# Fitting a nanobody to a KTSC domain protein

The target is a KTSC domain-containing protein from the Bacteroidota/Chlorobiota group, possibly just one domain of it.

Target sequence: MSKEVDSYKLGNIQVIISETDDPNKFNVDCNDGTYHSEFTVRKYEYENYKRHMNQKIKNGYKAQYEEESGDSDNA

Starting nanobody, 126 residues: QVQLVESGGGLVQPGGSLRLSCAASGSISPNNVRGWYRQAPGKQRELVAHIFSDGTARYADSVKGRFTISRDNAKNTVYLQMNSLKPEDTAVYYCNEPPVKERLGMLFYSTRLSSWGQGTQVTVSS

Computed backbone of the complex, before any changes:
């Protein structure tokens, strides 16, 4: 496991921030029980613009559910 | 739909190496993540490593530095090179490829993986 730096919830979304091999980046692991999303952010962005990062996460999940609802007659 | 076949497992001594192969056939999603998972007796299946179609790779901490995931696009095959093997790496190794969707610069995939092959056994023992 990567070393955990922070852990918190955005509504149903569990967010885990962890170190990476790049000293200037964190890994962001998002999981709401149905969808997993993973991306990296620069440390200064996490430290200084965390509110914007969190809003992006919420908007991404909202977009995922809206597209899934519109397209999900599933195979 | 994609069909995946795992191979390359075997019995190896501690410190040894193996290379697992995950060959795909059928319809392959243009955006995909293919991963190796493992399940030891009495334990839940866990992610070992995955690689996205753009070549980005991630590893579980327990294997970082020892295992390398790679992709051969010509053969539609993903490999797991396992070096410095330890007894705790003993497990059945499975390959899986959930589809990935991009939303606002984020990549999403389902946490519910339900279609598993038979896997390939890796046994690390002296």

The target's site combines a strand (His36 to Phe39), the preceding loop (Thr34 and Tyr35), nearby strand residues Asn27 and Asp29, and a helical surface from Lys56 to Glu68. The binder engages it mostly through CDR3, with help from CDR2. Numbering is sequential along each chain, with no antibody scheme, and all mutations are in the binder. Every structure and binding outcome here is computed rather than measured.

## CDR3 along the target strand

Which direction does affinity move with Lys101Ser/Leu107Lys? Upward, in the prediction, so this becomes the best design so far. Lys101 only grazes target Gln64, whereas Ser101 hydrogen-bonds to it. Lys107 keeps leucine's backbone hydrogen bond to target Ser37 and adds a backbone pairing with Glu38. Either mutation could be responsible.

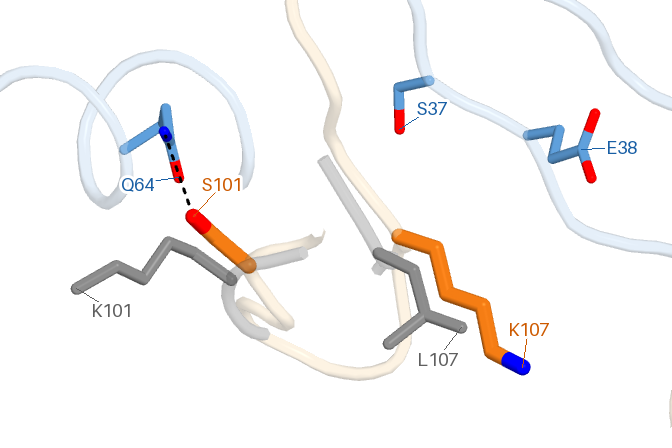
Leu107Lys and Lys101Ser, with old side chains in gray, new ones in orange, and target Ser37, Glu38 and Gln64 in blue. Each close-up shows one of several predicted models, with close polar atoms joined by dashes; some don't hold up in repeat predictions, and the text doesn't count them.

Does Glu102Met/Tyr109Trp improve binding? Yes, an improvement is predicted, and both are kept. Trp109 preserves tyrosine's backbone pairing and packing with target His36, and its larger ring also reaches Ser37 and Glu38. Position 102 has no stable contact either way, so the wider packing is the likelier cause. The gain comes although Ser101 loses its hydrogen bond.

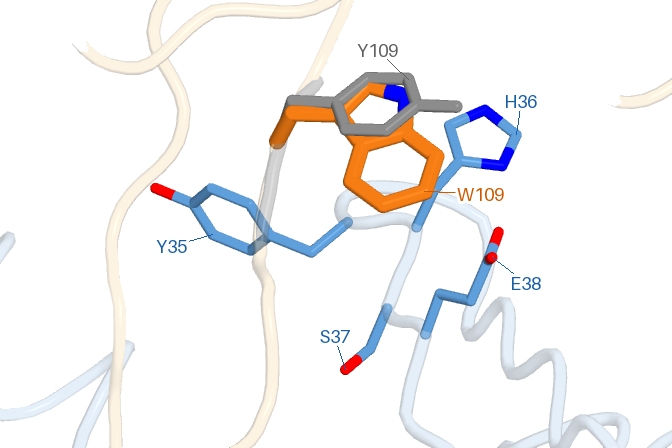
Tyr109Trp beside target His36, Ser37 and Glu38.

Should Pro30Ser/Thr111Leu count as a downgrade from the best design so far? Yes, a large predicted downgrade, and the pair is set aside. Thr111 has no stable contact at this stage, while Leu111 lies against target Gly33 through His36 and pairs with Thr34's backbone. Position 30 stays out of contact. Binder Ser101 regains its hydrogen bond and Met106 leaves target Lys56, but these changes hardly explain such a drop.

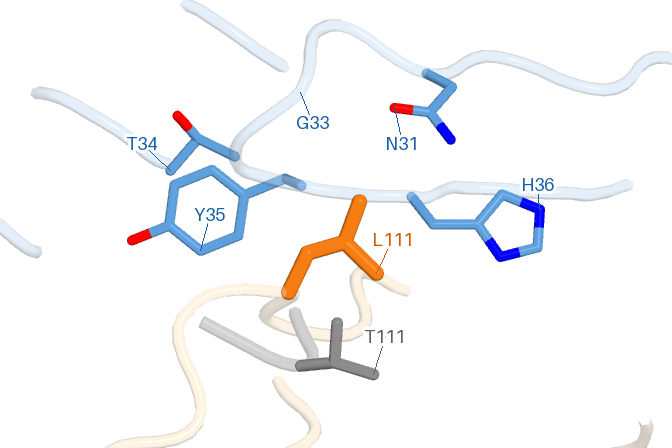
Thr111Leu beside target Gly33, Thr34, Tyr35 and His36.

## The acidic patch and the helix

Would His50Gly/Arg58Lys make the binder better? Probably not; modelled binding is far worse, and neither is kept. Arg58 rests on target Asn27 and forms salt bridges with Asp29 and Glu38, whereas Lys58 merely brushes Glu38. Gly50 loses histidine's light touch on that glutamate, and binder Trp109 also comes off it. Lysine keeps the charge, but its amine probably cannot span both carboxylates as arginine's broad guanidinium does.

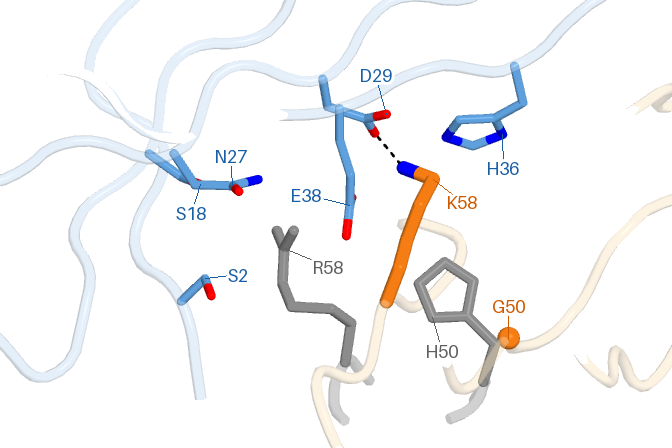
Arg58Lys and His50Gly near target Asn27, Asp29 and Glu38.

What verdict does Ser101Leu/Met106Phe get? Unfavourable; predicted binding goes down, so both are dropped. Met106 nestles against target Phe39, Lys56 and Ile57, but Phe106 misses Ile57. A rigid ring may follow this surface less well than a flexible chain. Position 101 skims target Gln64 either way.

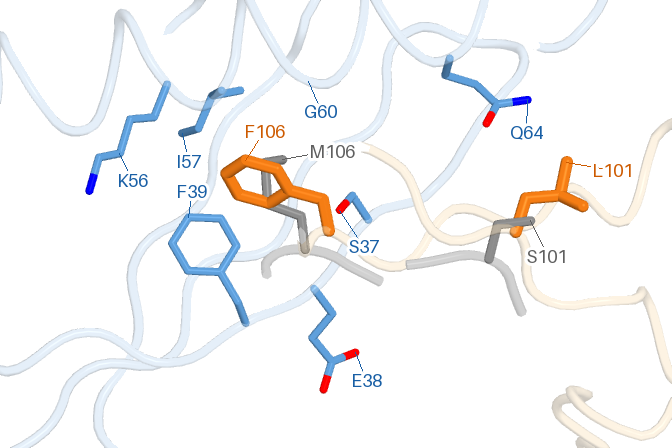
Met106Phe and Ser101Leu with target Phe39, Lys56, Ile57 and Gln64.

Is the binder improved by Arg58Gln/Leu104Phe/Ser110Leu? It appears not; computed binding worsens sharply, and the variant is discarded. It cannot be placed reliably, so only the old contacts offer clues. Glutamine lacks the charge behind Arg58's salt bridges, leucine lacks the hydroxyl that Ser110 offers target Thr34's backbone, and phenylalanine adds bulk where Leu104 meets target Asn59.

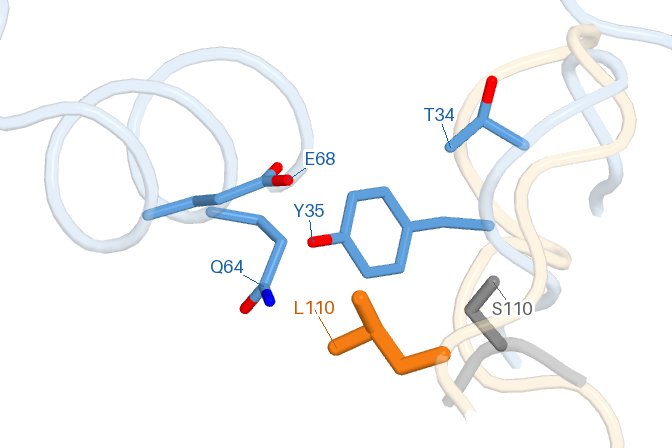
Ser110Leu, laid onto the earlier design's pose, near target Thr34 and Tyr35.

Which way does affinity move with Arg58Pro/Lys107Arg? Downward, by prediction, so the best design so far stands. Pro58 gives up arginine's salt bridges and only grazes target Asp29. Arg107 keeps the backbone bond to target Ser37 and engages Glu38 through both backbone pairing and a salt bridge. That bridge apparently cannot make up for the loss at position 58.

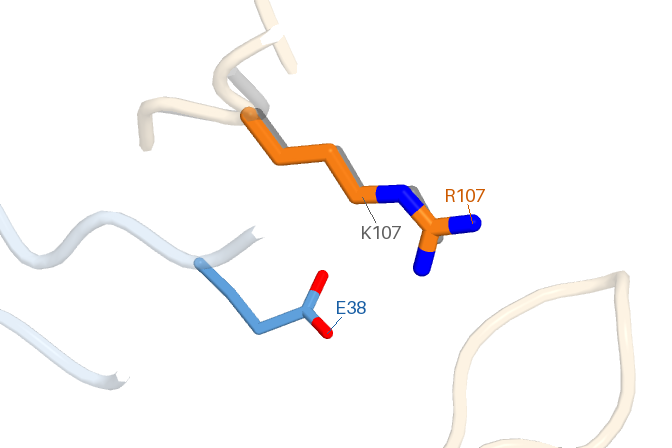
Lys107Arg beside target Glu38.

## Around target Tyr35

Does Pro30Ser/Thr111Leu/Leu113Lys represent an improvement? Yes, predicted binding improves, and all three are carried forward. Leu113 has no stable contact, but Lys113 hydrogen-bonds to target Tyr35 and forms a salt bridge with Glu68. Leu111 now just brushes target His36, and Ser30 remains out of contact. The third step tried the other two mutations on the same parent and fared far worse, so Leu113Lys makes the difference, plausibly through its new polar contacts.

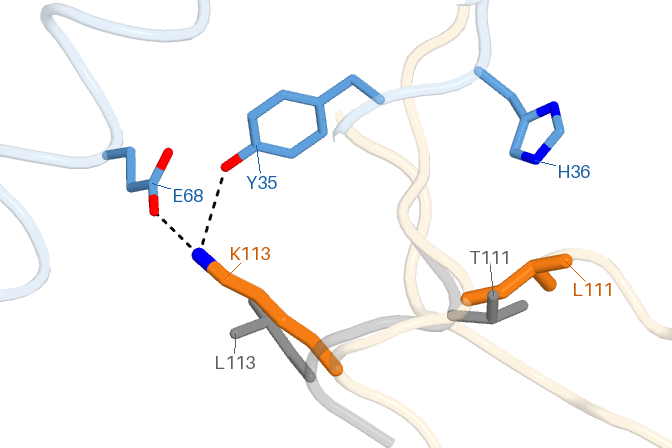
Thr111Leu and Leu113Lys with target Tyr35, His36 and Glu68.

Is Leu111Lys/Arg112Lys a downgrade from the best design so far? Yes, a severe one in the prediction, and it is dropped. Beforehand, Leu111 lightly touches target His36, and Arg112 skims target Gly33 and Thr34. The variant has no dependable placement, and those faint contacts leave the loss unexplained.

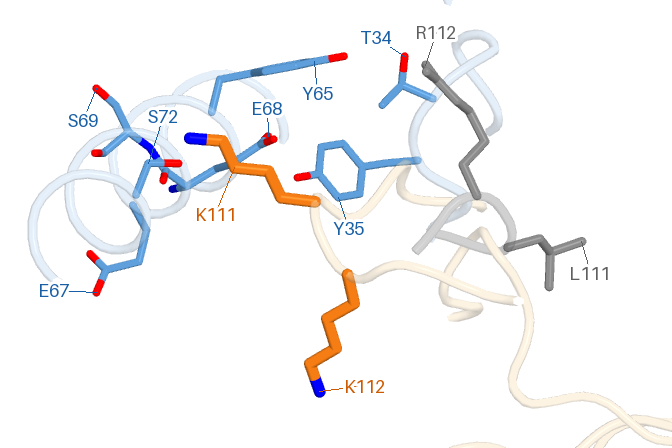
Leu111Lys and Arg112Lys, laid onto the earlier design's pose, near target Thr34, Tyr35 and Glu68.

Would Ile28Thr/Pro98Ala/Arg112Asp make the binder better? Probably, yes; computed binding rises, and all three stay. Asp112 gives up arginine's faint contact with the target loop, and positions 28 and 98 have no lasting contact before or after. The contacts do not explain the gain, though a change in loop shape or charge might.

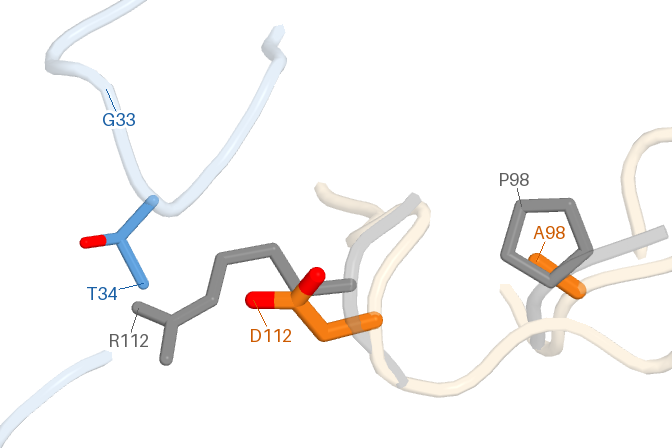
Arg112Asp and Pro98Ala with target Gly33 and Thr34.

What is the verdict on Phe108Tyr/Ser110Ile? Unfavourable; predicted binding falls steeply, and neither is kept. Phe108 sits against target Ser37, Gly60, Tyr61 and Gln64. Tyrosine retains these, adds Tyr35, and hydrogen-bonds to the Gly60 and Tyr61 backbones. Ile110 still touches target Tyr35 but loses serine's bond to Thr34. Binder Lys113 also loses its hydrogen bond, while Ser101 regains its own. The disrupted bonds to the loop, or the cost of burying a hydroxyl, may outweigh the additions.

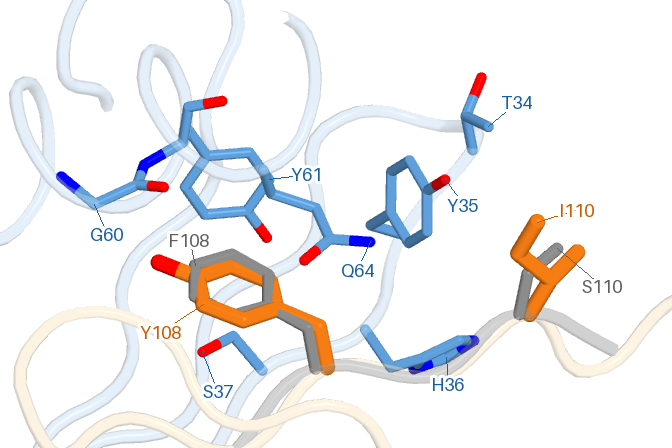
Phe108Tyr and Ser110Ile with target Thr34, Tyr35, Gly60 and Tyr61.

## CDR2 and target Glu38

Is the binder improved by Phe52Ile/Arg58Ile/Arg103Lys? It appears not; modelled binding is far weaker, and the set is rejected. Ile52 loses most of phenylalanine's contact with target Glu38, and Ile58 touches that residue but cannot form salt bridges. Lys103 keeps arginine's packing on target Ala63, Gln64 and Glu67, trading a Gln64 hydrogen bond for a Glu67 salt bridge. Leaving the acidic patch without its positive partner is the likeliest cost.

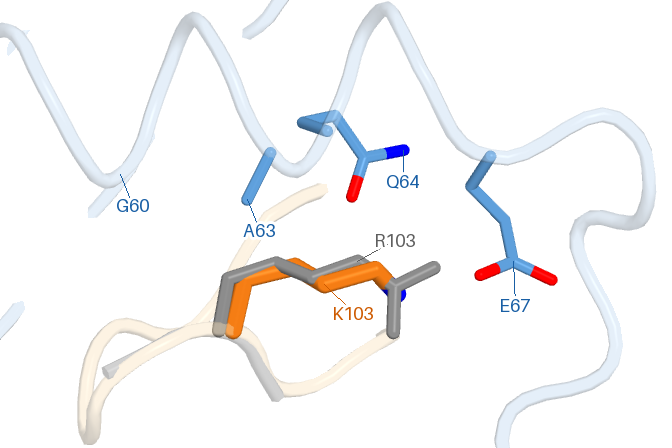
Arg103Lys beside target Ala63, Gln64 and Glu67.

Where does affinity go with Arg58Met/Met106Trp/Ser110Phe? Far downward, in the prediction, so none is retained. No trustworthy pose emerges. The mutations remove Arg58's charge and Ser110's hydroxyl and put a bulky ring where Met106 meets target Phe39, Lys56 and Ile57. Any of these could contribute.

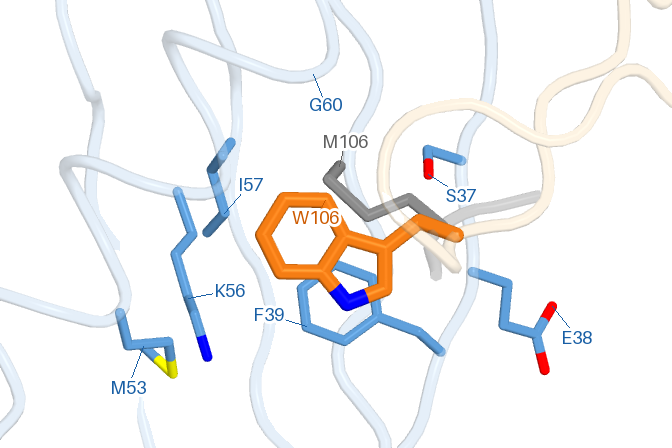
Met106Trp with target Phe39, Lys56 and Ile57.

Does Phe52Asn/Leu111Tyr improve binding? No, a large regression is predicted, and both are dropped. Asn52 replaces phenylalanine's packing on target Glu38 with a hydrogen bond, while binder Arg58 loses its salt bridge to that glutamate and its contact with target Asn27. Tyr111 loses leucine's light touch on target His36. Phe52 may therefore help hold the glutamate and arginine together.

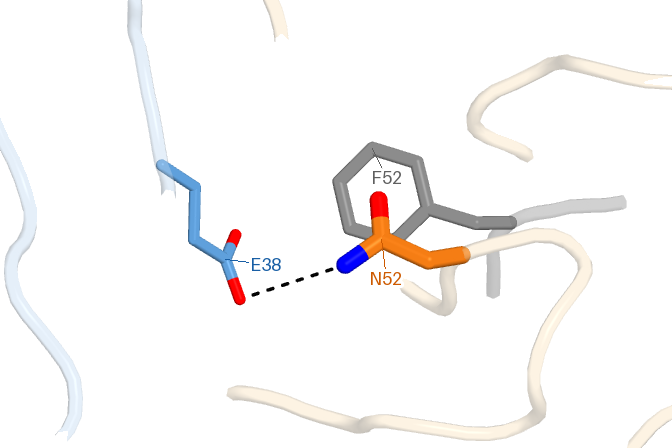
Phe52Asn beside target Glu38.

## Between strand and helix

Should Ser101Arg/Lys107Leu/Phe108Ile be considered a downgrade? Yes, predicted binding declines, and the best design so far stays. Ile108 gains target Tyr35 but loses the ring's contacts with Gly60 and Tyr61. Leu107 loses the backbone bond to target Ser37, and binder Met106 shifts from target Lys56 to Tyr61. Arg101 gains a salt bridge with target Glu67, apparently too little to compensate.

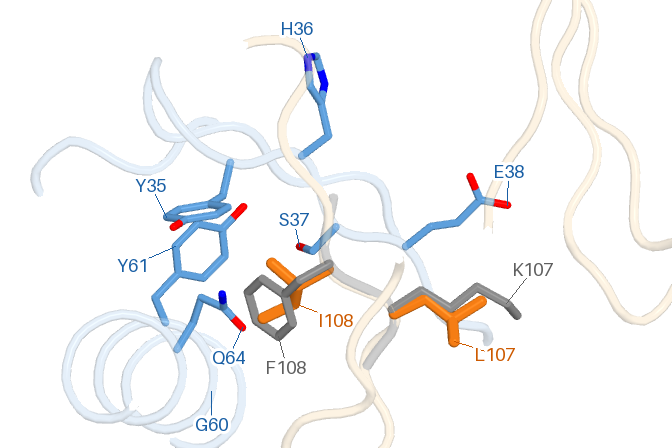
Phe108Ile and Lys107Leu with target Ser37, Glu38, Gly60 and Tyr61.

Would Gly105Val/Lys107Arg/Phe108Ile make the binder better? Probably not; computed binding is worse, and the set is dropped. Val105 packs against target Phe39, which glycine only skims, and the binder picks up contacts with the target's N-terminus. However, Arg107 loses the bond to target Ser37, Ile108 again misses target Gly60 and Tyr61, and binder Leu104 and Met106 leave target Asn59 and Lys56. The repeated pattern suggests that isoleucine is too short here, although no step tests it alone.

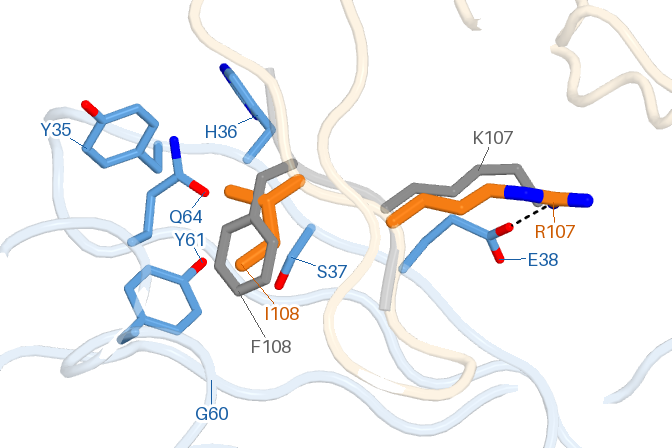
Phe108Ile and Lys107Arg with target Ser37, Glu38, Gly60 and Tyr61.

## The whole interface

The best design overall comes from the tenth step and is predicted to bind far better than the start, with a confidently modelled interface. It carries Ile28Thr/Pro30Ser/Pro98Ala/Lys101Ser/Glu102Met/Leu107Lys/Tyr109Trp/Thr111Leu/Arg112Asp/Leu113Lys.

Final sequence: QVQLVESGGGLVQPGGSLRLSCAASGSTSSNNVRGWYRQAPGKQRELVAHIFSDGTARYADSVKGRFTISRDNAKNTVYLQMNSLKPEDTAVYYCNEAPVSMRLGMKFWSLDKSSWGQGTQVTVSS

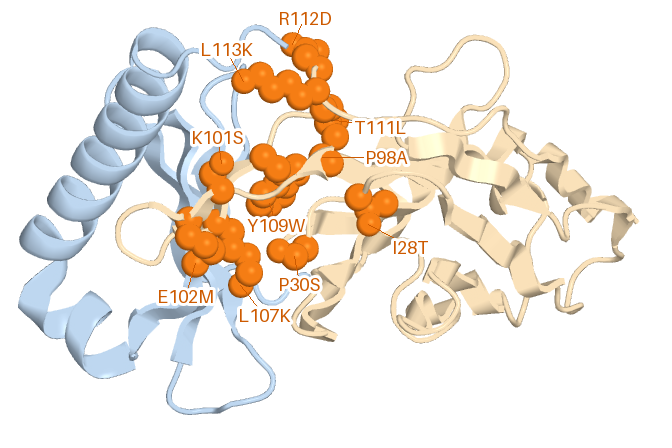
The final complex, with the target in pale blue, the binder in pale orange, and side chains that differ from the start as orange spheres.

The predictions favour a CDR3 that pairs with the target strand through the backbones of Lys107 and Trp109, with a broad aromatic ring at 109. Against the target helix, they favour flexible Met106 and unsubstituted aromatic Phe108, alongside Arg103 and Leu104. Polar anchors flank this core: Arg58 bridges target Asp29 and Glu38 with binder Phe52 nearby, small Ser110 bonds to target Thr34, and positive Lys113 reaches target Tyr35 and Glu68.

They disfavour variants that replace Arg58, even with lysine, remove the ring at 52, put aromatic bulk at 106, swap Phe108 for isoleucine or tyrosine, or make 110 large and hydrophobic. Only Lys113 has its effect isolated, so the other preferences are inferred from grouped mutations. Across those groups, new contacts elsewhere do not restore predicted binding when these anchors are lost.